# Shaping a nanobody against PulF

The target is the type II secretory pathway component PulF from Rhodobacterales, possibly a single domain of it: MTEEKKPKRPQQVFTLVIEVGRCAGDGLPKGATGAALMCYASGVDEAEAVRETVALLKTADMAPLDVSGYGTLEERLANGDEIDAEERALMQRALAENSVVVAQVTPFYD

The starting binder is a nanobody: EVQLVESGGGLVQAGGSLRLSCVASGITISSHSMAWYRQPPGNERDWVATIIFRLTYYADSVKGRFTVSRDNAKNTLYLQMNSLEPEDTATYYCWDENRKIWGQGTLVTVSS

A model of the two together, with the target as the first chain:
């Protein structure tokens, strides 16, 4: 078992939107030309959260093309976002498990 | 009760413009993935545009002519349609991807 390196800053949960293209075996609906994935990702900062999310998507045979960041839970609340109980539970799961949760897949159809 | 209600459709000549609205009630759509679809007469429902936060995505057939936007204070999704073509004739539907609900639709007819 590898020893986990503890960060100096606490882990936070970041909201990310990842645009993906198509790859064989990516699991996206037939006919879709790509998708946007809303993800909650744990990290000490946004850069770590993005790296972990892109890595996960690549291991899942997806083709990440672009990433947009929307901040931490706290930052989104401060911006006036309404975060319902279901979304908040998914964010808390990502944080508690130090993981990435794909919360929503939005396919495009050209 | 949760509803999406479209409005703003009508008859317009080719080259004209319309703005469609979709008012959401019973839910807040500010962080939702929201979309417009259209169904031409006798055809399948086709994707038109999607908005997620500030990100927008468009079908190739409407890129540069249509703009999707959202007014969070009014809980309303918009579709600005410019340079309309007869091929844009369809019933336009609002879609909330998070809740998997459709609006009732608004008819747009573009005459030549």
């Amino acid at each position: 078992m590898t020893e986990e390196k503890k960060p100096k800053r606490p882990q936070q949960v970041f909201t990310l939107v990842i645009e993906v293209g198509r790859c064989a075996g990516d699991g996206l609906p037939k006919g879709a030309t790509g998708a946007a994935l809303m993800c909650y990702a744990s990290g000490v900062d946004e850069a770590e959260a993005v790296r972990e999310t892109v890595a996960l998507l690549k291991t899942a045979d997806m083709a990440p093309l672009d990433v947009s960041g929307y901040g931490t839970l706290e930052e989104r609340l401060a911006n006036g976002d309404e975060i319902d109980a279901e979304e908040r539970a998914l964010m808390q799961r990502a944080l508690a498990e130090n993981s990435v949760v794909v919360a929503q897949v939005t396919p495009f159809y050209d | 009760e949760v509803q999406l209600v479209e409005s703003g459709g009508g008859l317009v000549q080719a080259g004209g413009s319309l703005r469609l609205s979709c008012v959401a009630s019973g839910i807040t759509i500010s962080s939702h993935s929201m979309a417009w679809y259209r169904q031409p007469p006798g055809n399948e429902r086709d994707w038109v545009a999607t908005i997620i936060f500030r990100l927008t995505y468009y079908a190739d057939s409407v890129k540069g002519r249509f703009t999707v936007s959202r007014d969070n204070a009014k809980n309303t999704l918009y579709l600005q349609m410019n340079s309309l073509e007869p091929e844009d004739t369809a019933t336009y539907y609002c879609w909330d991807e998070n809740r998997k609900i459709w609006g009732q639709g608004t008819l747009v007819t573009v005459s030549s």

The site combines a strand surface, including the target's Val17, Met38, Tyr70, Thr106 and Phe108, with neighbouring helices and loops rich in acidic residues. Numbering is sequential along each chain, without an antibody scheme. Every structure and binding effect here is computed, and none is measured.

## Trial 1

What happens with phenylalanine in place of the binder's Ser33, lysine in place of Ile52 and arginine in place of Glu97?

Prediction: The swaps are computed to be unfavorable. Phe33 packs against the target and Arg97 pairs with its Glu19, but the nanobody sits differently. It gives up Ser33's hydrogen bond to target Thr106 and Ile52's packing on Val17 and Thr106.

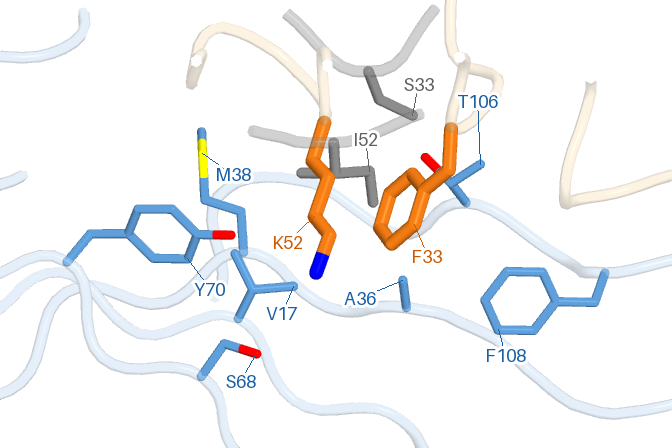
Lys52 and Phe33 near target Val17, Thr106 and Phe108, with old side chains gray, new ones orange and target residues blue. Here and below, any dashes link polar atoms that lie close in one sampled model; some don't hold up in repeat predictions, and the text doesn't count them.

## Trial 2

How does the binder fare with glutamate in place of Ser31 and leucine in place of Ala59?

Prediction: The pair is expected to hurt badly, and no reliable binding arrangement emerges. Ser31 lies near the target's Glu82 and Glu87, which might repel another acid, though Leu59 could also be responsible.

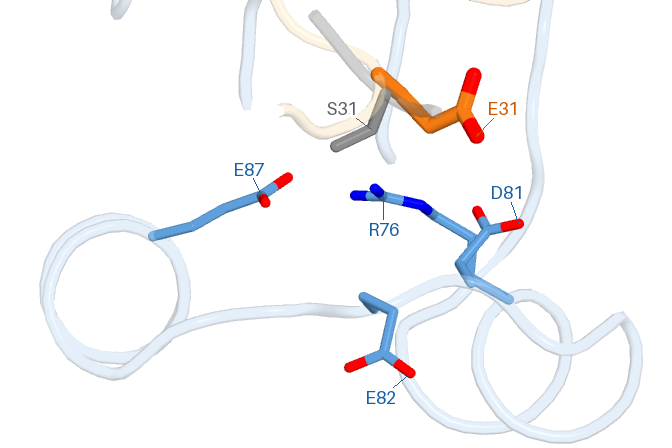
Glutamate in place of Ser31, with target Arg76, Asp81, Glu82 and Glu87.

## Trial 3

What does aspartate in place of Tyr57 do?

Prediction: It is predicted to weaken binding sharply, leaving the placement uncertain. Tyr57 rests on the target's Ala36 and Phe108. A small, charged group probably suits that nonpolar patch poorly, especially with target Glu19 nearby.

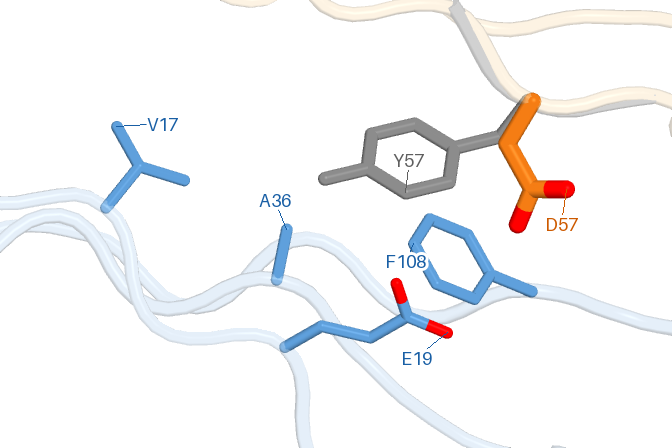
Aspartate in place of Tyr57, overlaid on the earlier pose, near target Glu19, Ala36 and Phe108.

## Trial 4

What about glycine in place of Ser33, leucine in place of Arg54 and proline in place of Tyr57?

Prediction: This set is predicted to be highly deleterious. New backbone hydrogen bonds reach the target's Gln104 and Tyr70, but position 33 loses Thr106, position 57 loses Ala36, and binder Leu55 leaves Val17 and Ser68. Proline and glycine may disturb the loops' shapes.

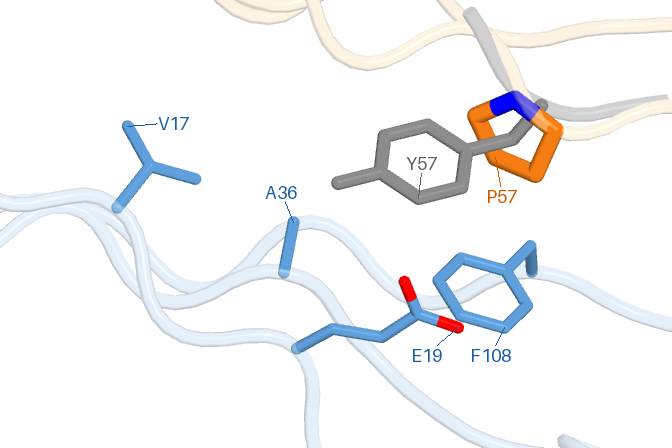
Proline in place of Tyr57, with target Val17, Glu19, Ala36 and Phe108.

## Trial 5

How does threonine in place of Ser33 compare?

Prediction: The swap is predicted to be beneficial, and this design becomes the current lead. Position 33's hydrogen bond moves from the target's Thr106 to Gln104. Binder Asn98 also bonds to Gln104 and Ser31 packs against target Asp81, apparently outweighing Glu97's lost contact with Thr106.

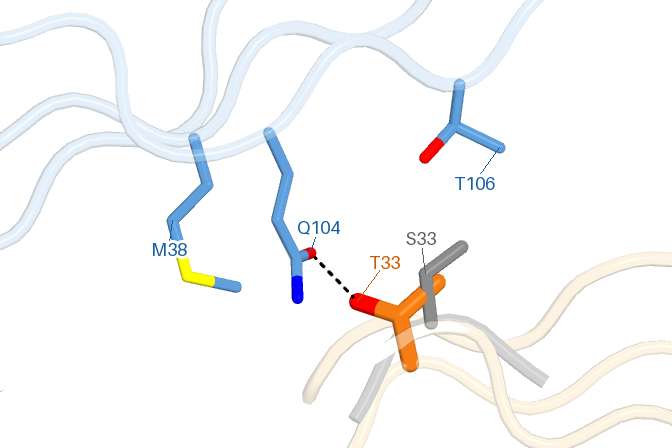
Threonine in place of Ser33, with target Met38, Gln104 and Thr106.

## Trial 6

What follows from arginine in place of Ser31?

Prediction: It is computed to be very unfavorable, with no dependable docking position. In the current lead, Ser31 nestles against the target's Asp81 and hydrogen-bonds to the backbone of Glu82. Arginine may be too large for that arrangement, despite its complementary charge.

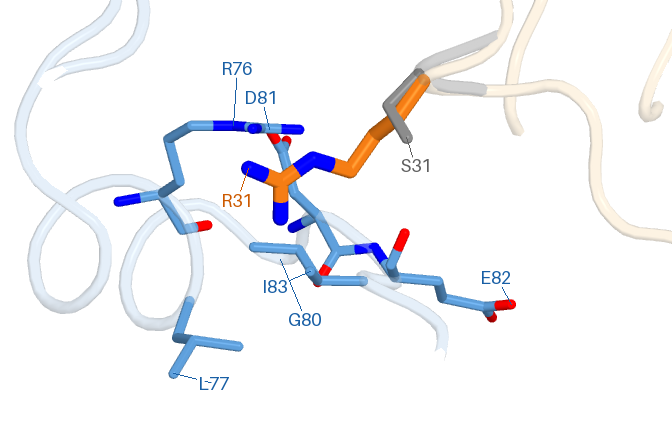
Arginine in place of Ser31, overlaid on the earlier pose, near target Arg76, Asp81 and Glu82.

## Trial 7

And arginine in place of Ser31 together with tyrosine in place of Phe53?

Prediction: The combination is predicted to be severely damaging, again without a trustworthy placement. Phe53 in the current lead packs among the target's Thr15, Val17, Met38, Tyr70 and Arg76. Arg31 alone has a similar effect, so little can be inferred about tyrosine.

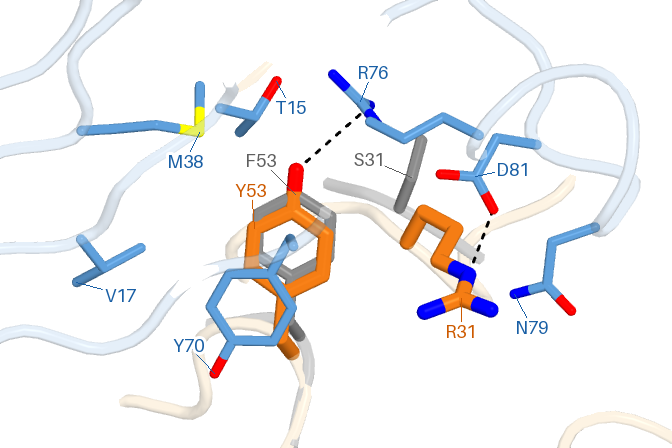
Tyr53 and Arg31, with target Met38, Tyr70, Arg76 and Asp81.

## Trial 8

What comes of tryptophan in place of Tyr57 and arginine in place of Asn98?

Prediction: Binding is predicted to weaken greatly. Trp57 keeps the target's Ala36 and Phe108 and bonds to Glu19, while Arg98 forms salt bridges with Asp84, Glu86 and Glu87. Position 98's bond to Gln104 and Ser31's packing on Asp81 disappear, but the contacts hardly explain so large a drop.

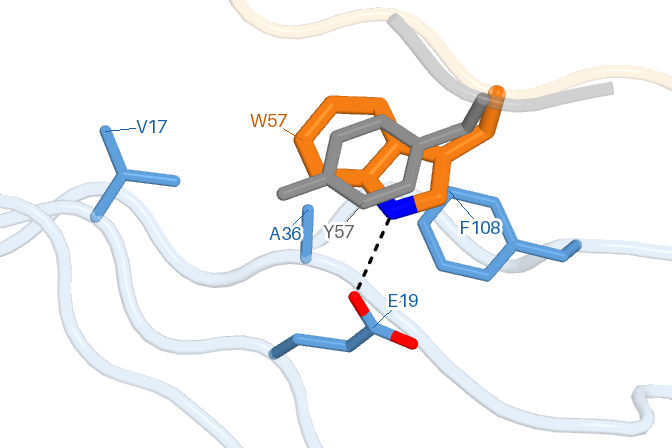
Tryptophan in place of Tyr57, with target Glu19, Ala36 and Phe108.

## Trial 9

What is the effect of valine in place of Ile52 and lysine in place of Leu55?

Prediction: The pair is predicted to be advantageous and gives the next lead. Val52 extends its packing from the target's Val17 to Ala36 and Met38. Lys55 still lies along Val17, while its charged tip pairs with Asp66 and hydrogen-bonds to Ser68, a plausible match for a nonpolar surface with a polar edge.

Binder Trp47 and Thr50 gain contacts with target Asp110 and Phe108, respectively, while Thr28 and Ser31 release the Asp81–Glu82 loop. Neither swap can be credited alone.

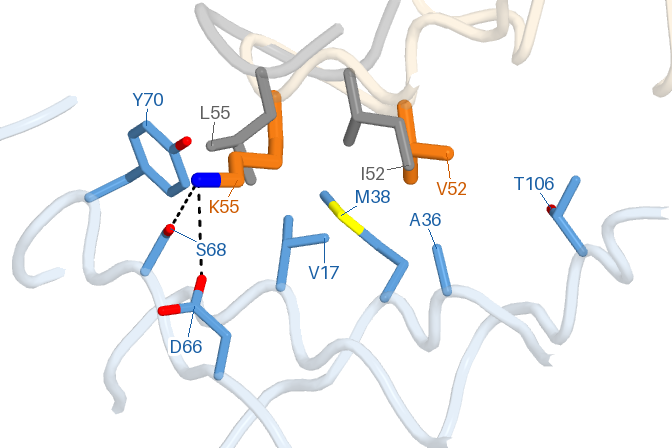
Lys55 and Val52, with target Val17, Ala36, Met38, Asp66 and Ser68.

## Trial 10

What happens with arginine in place of Ser31, serine in place of Thr33 and tyrosine in place of Phe53?

Prediction: Together they are predicted to strengthen binding, and all carry forward into the current lead. Arg31 forms salt bridges with the target's Asp84 and Glu86, and Ser33 bonds to Thr106 again. Tyr53 keeps the ring's packing and adds hydrogen bonds to Arg76 and Asp81.

Why does this differ from trial 7? Positions 33, 52 and 55 have changed, and position 31 has already left the target's loop, perhaps making room for arginine.

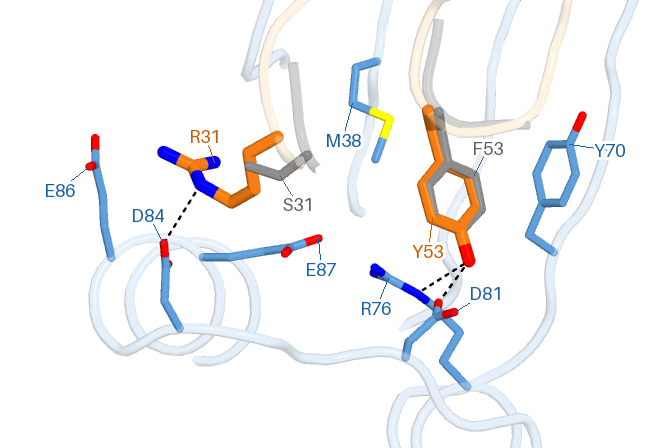
Tyr53 and Arg31, with target Arg76, Asp81, Asp84 and Glu86.

## Trial 11

How about glutamate in place of Tyr53, arginine in place of Tyr57 and serine in place of Glu97?

Prediction: These swaps are expected to hurt considerably. Glu53 pairs with the target's Arg76 but sits near the like-charged Asp81. Arg57 pairs with Glu19 and Asp110 but leaves Ala36. The nanobody shifts and Arg31 loses its salt bridges, suggesting that new charge pairs do not make up for the aromatic fit.

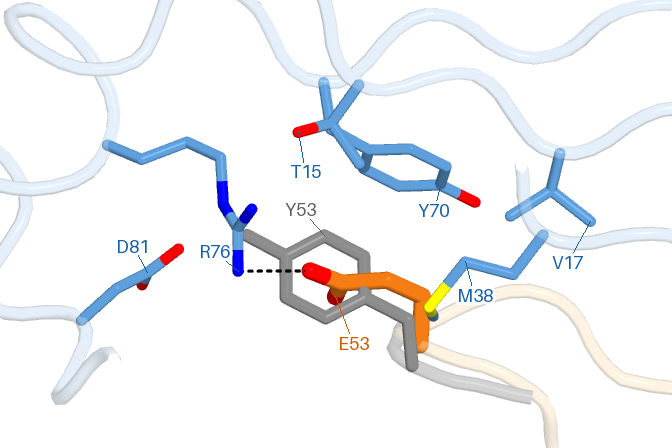
Glutamate in place of Tyr53, with target Met38, Tyr70, Arg76 and Asp81.

## Trial 12

What results from isoleucine in place of both Tyr53 and Lys55, with phenylalanine in place of Tyr57?

Prediction: The set is computed to be strongly unfavorable, and its position on the target is unresolved. Isoleucine cannot reproduce Tyr53's bonds to target Arg76 and Asp81, or Lys55's to Asp66 and Ser68. Those losses may contribute, but no swap is isolated.

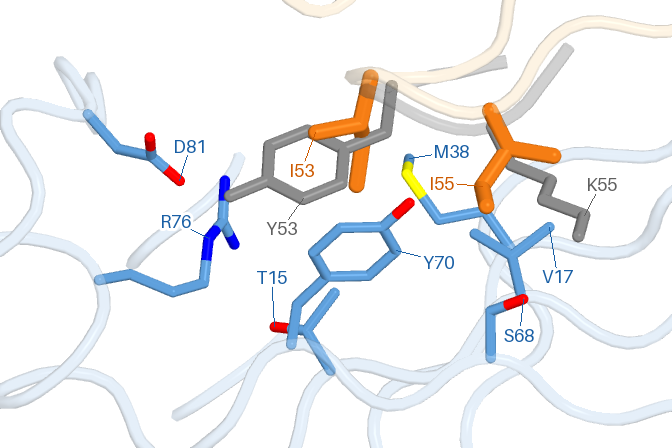
Ile53 and Ile55, with target Val17, Ser68, Tyr70 and Arg76.

## Trial 13

What does glycine in place of Arg31 do?

Prediction: The swap is predicted to be neutral, so the current lead stays. Glycine makes no lasting contact, giving up the salt bridges to the target's Asp84 and Glu86. These seem to add little, perhaps because water competes for exposed charges.

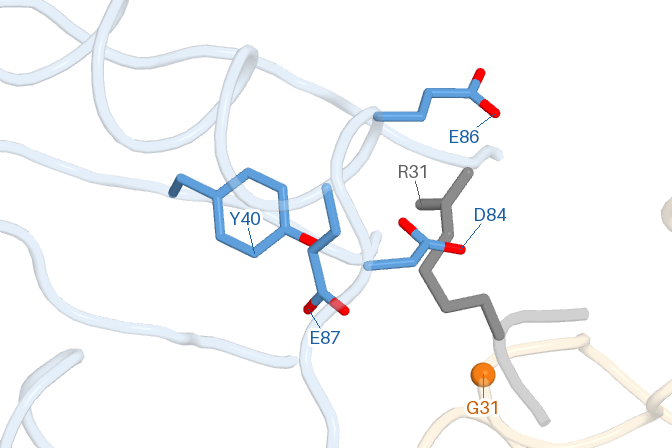
Glycine in place of Arg31, with target Asp84, Glu86 and Glu87.

## Trial 14

How do phenylalanine in place of Val52 and leucine in place of Lys55 fare?

Prediction: They are predicted to be very damaging, with no convincing complex. Val52 fits against the target's Val17, Ala36 and Thr106, where a ring may be too bulky. Leucine forfeits the bonds to Asp66 and Ser68, but earlier leads dock with Leu55, making Phe52 the likelier cause.

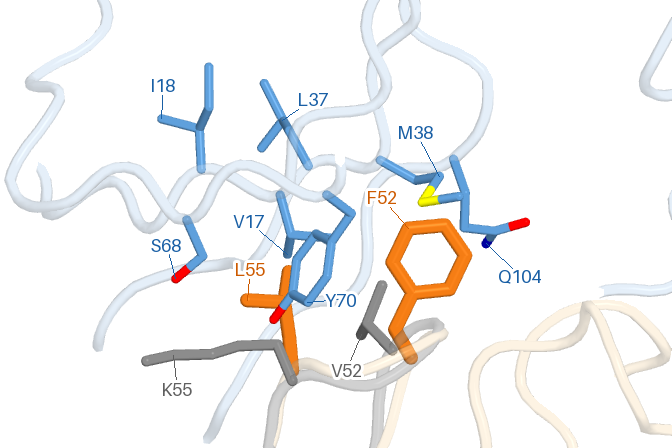
Leu55 and Phe52, overlaid on the earlier pose, near target Val17, Met38, Ser68 and Tyr70.

## Trial 15

What about alanine in place of Tyr53, isoleucine in place of Lys55 and tyrosine in place of Asn98?

Prediction: A large weakening of binding is predicted. Ala53 retains only the target's Tyr70, Ile55 loses Val17 and Asp66, and binder Arg54 parts from Asp81. Tyr98's new bond to target Glu86 apparently cannot offset the thinner CDR2 interface.

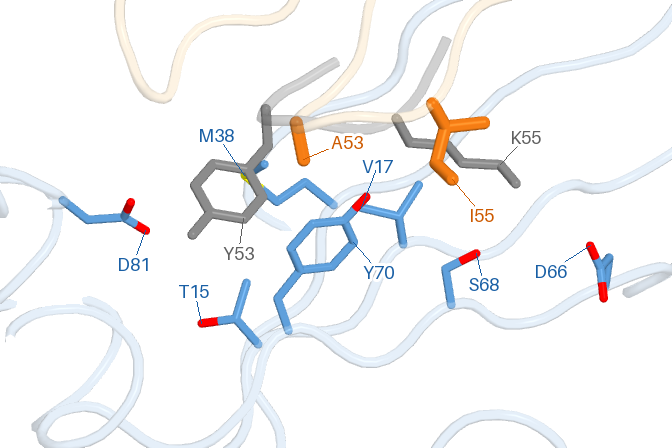
Ala53 and Ile55, with target Val17, Met38, Asp66 and Tyr70.

## Trial 16

What follows from leucine in place of Arg54 and valine in place of Tyr57?

Prediction: The pair is predicted to be tolerated, without displacing the current lead. Leu54 keeps the target's Tyr70 but loses the Asp81 salt bridge. Val57 keeps Phe108 while leaving Glu19 and Ala36, so a smaller nonpolar group seems sufficient here.

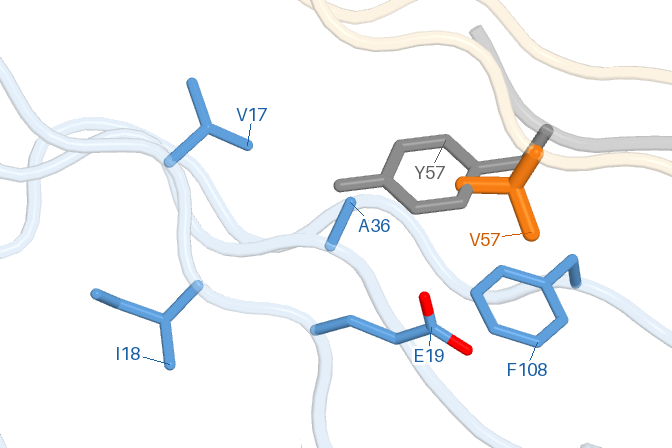
Valine in place of Tyr57, with target Glu19, Ala36 and Phe108.

## Trial 17

How do phenylalanine in place of Tyr53 and aspartate in place of Glu97 compare?

Prediction: The effect is computed to be neutral, and neither swap is kept. Phe53 retains most of the packing but loses the bonds to target Arg76 and Asp81, while Asp97 gains bonds to Gln104 and Thr106. Either the hydroxyl matters little or the changes offset each other.

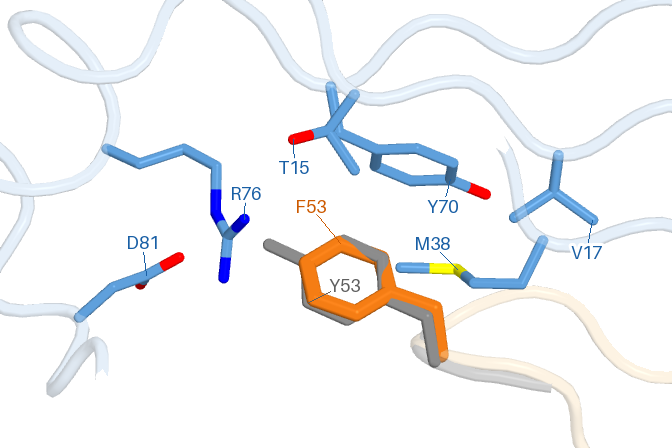
Phenylalanine in place of Tyr53, with target Met38, Tyr70, Arg76 and Asp81.

## Trial 18

What happens with alanine in place of Ser33?

Prediction: It is expected neither to help nor to hurt, leaving the current lead unchanged. Alanine still packs on the target's Thr106 without the hydrogen bond, suggesting that a close fit matters more than the hydroxyl.

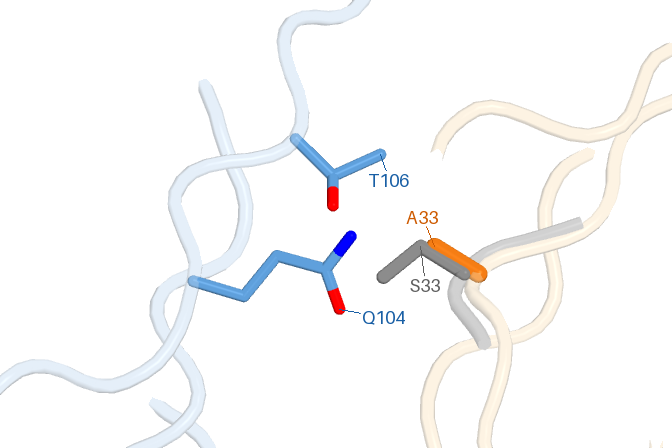
Alanine in place of Ser33, with target Gln104 and Thr106.

## What the predictions favor

The best design comes from trial 10: EVQLVESGGGLVQAGGSLRLSCVASGITISRHSMAWYRQPPGNERDWVATIVYRKTYYADSVKGRFTVSRDNAKNTLYLQMNSLEPEDTATYYCWDENRKIWGQGTLVTVSS

It differs from the start at Arg31, Val52, Tyr53 and Lys55. Its interface is modelled with confidence, and its predicted binding is much stronger.

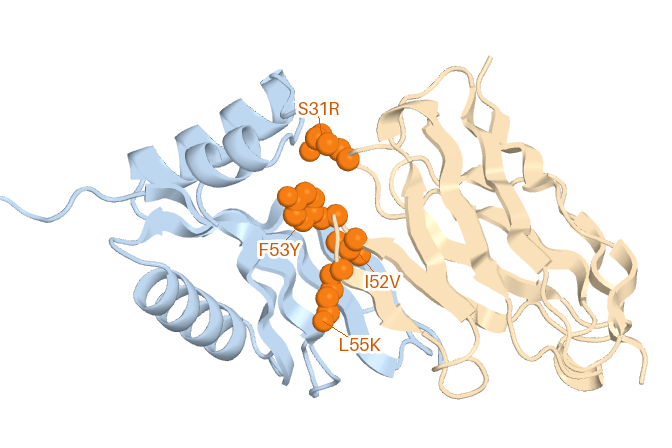
The final complex, with the target pale blue, the binder pale orange and side chains that differ from the start as orange spheres.

The predictions favor an interface carried by CDR2. Position 53 suits an aromatic ring among the target's Thr15, Met38, Tyr70 and Arg76. A compact nonpolar residue at 52 and lysine at 55 work together over target Val17, with the lysine reaching Asp66 and Ser68. Position 57 suits tyrosine or, alongside Leu54, valine against target Phe108, which binder Trp47 and Thr50 also contact. Position 33 suits a small side chain near target Thr106, and Asn98 bonds to Gln104.

The predictions argue against aspartate at 57 and, less directly, against bulk or charge at 52 and removing the ring at 53. Extra salt bridges to the target's acidic rim are no dependable gain: Arg31 is predicted to be damaging in one setting and dispensable in another.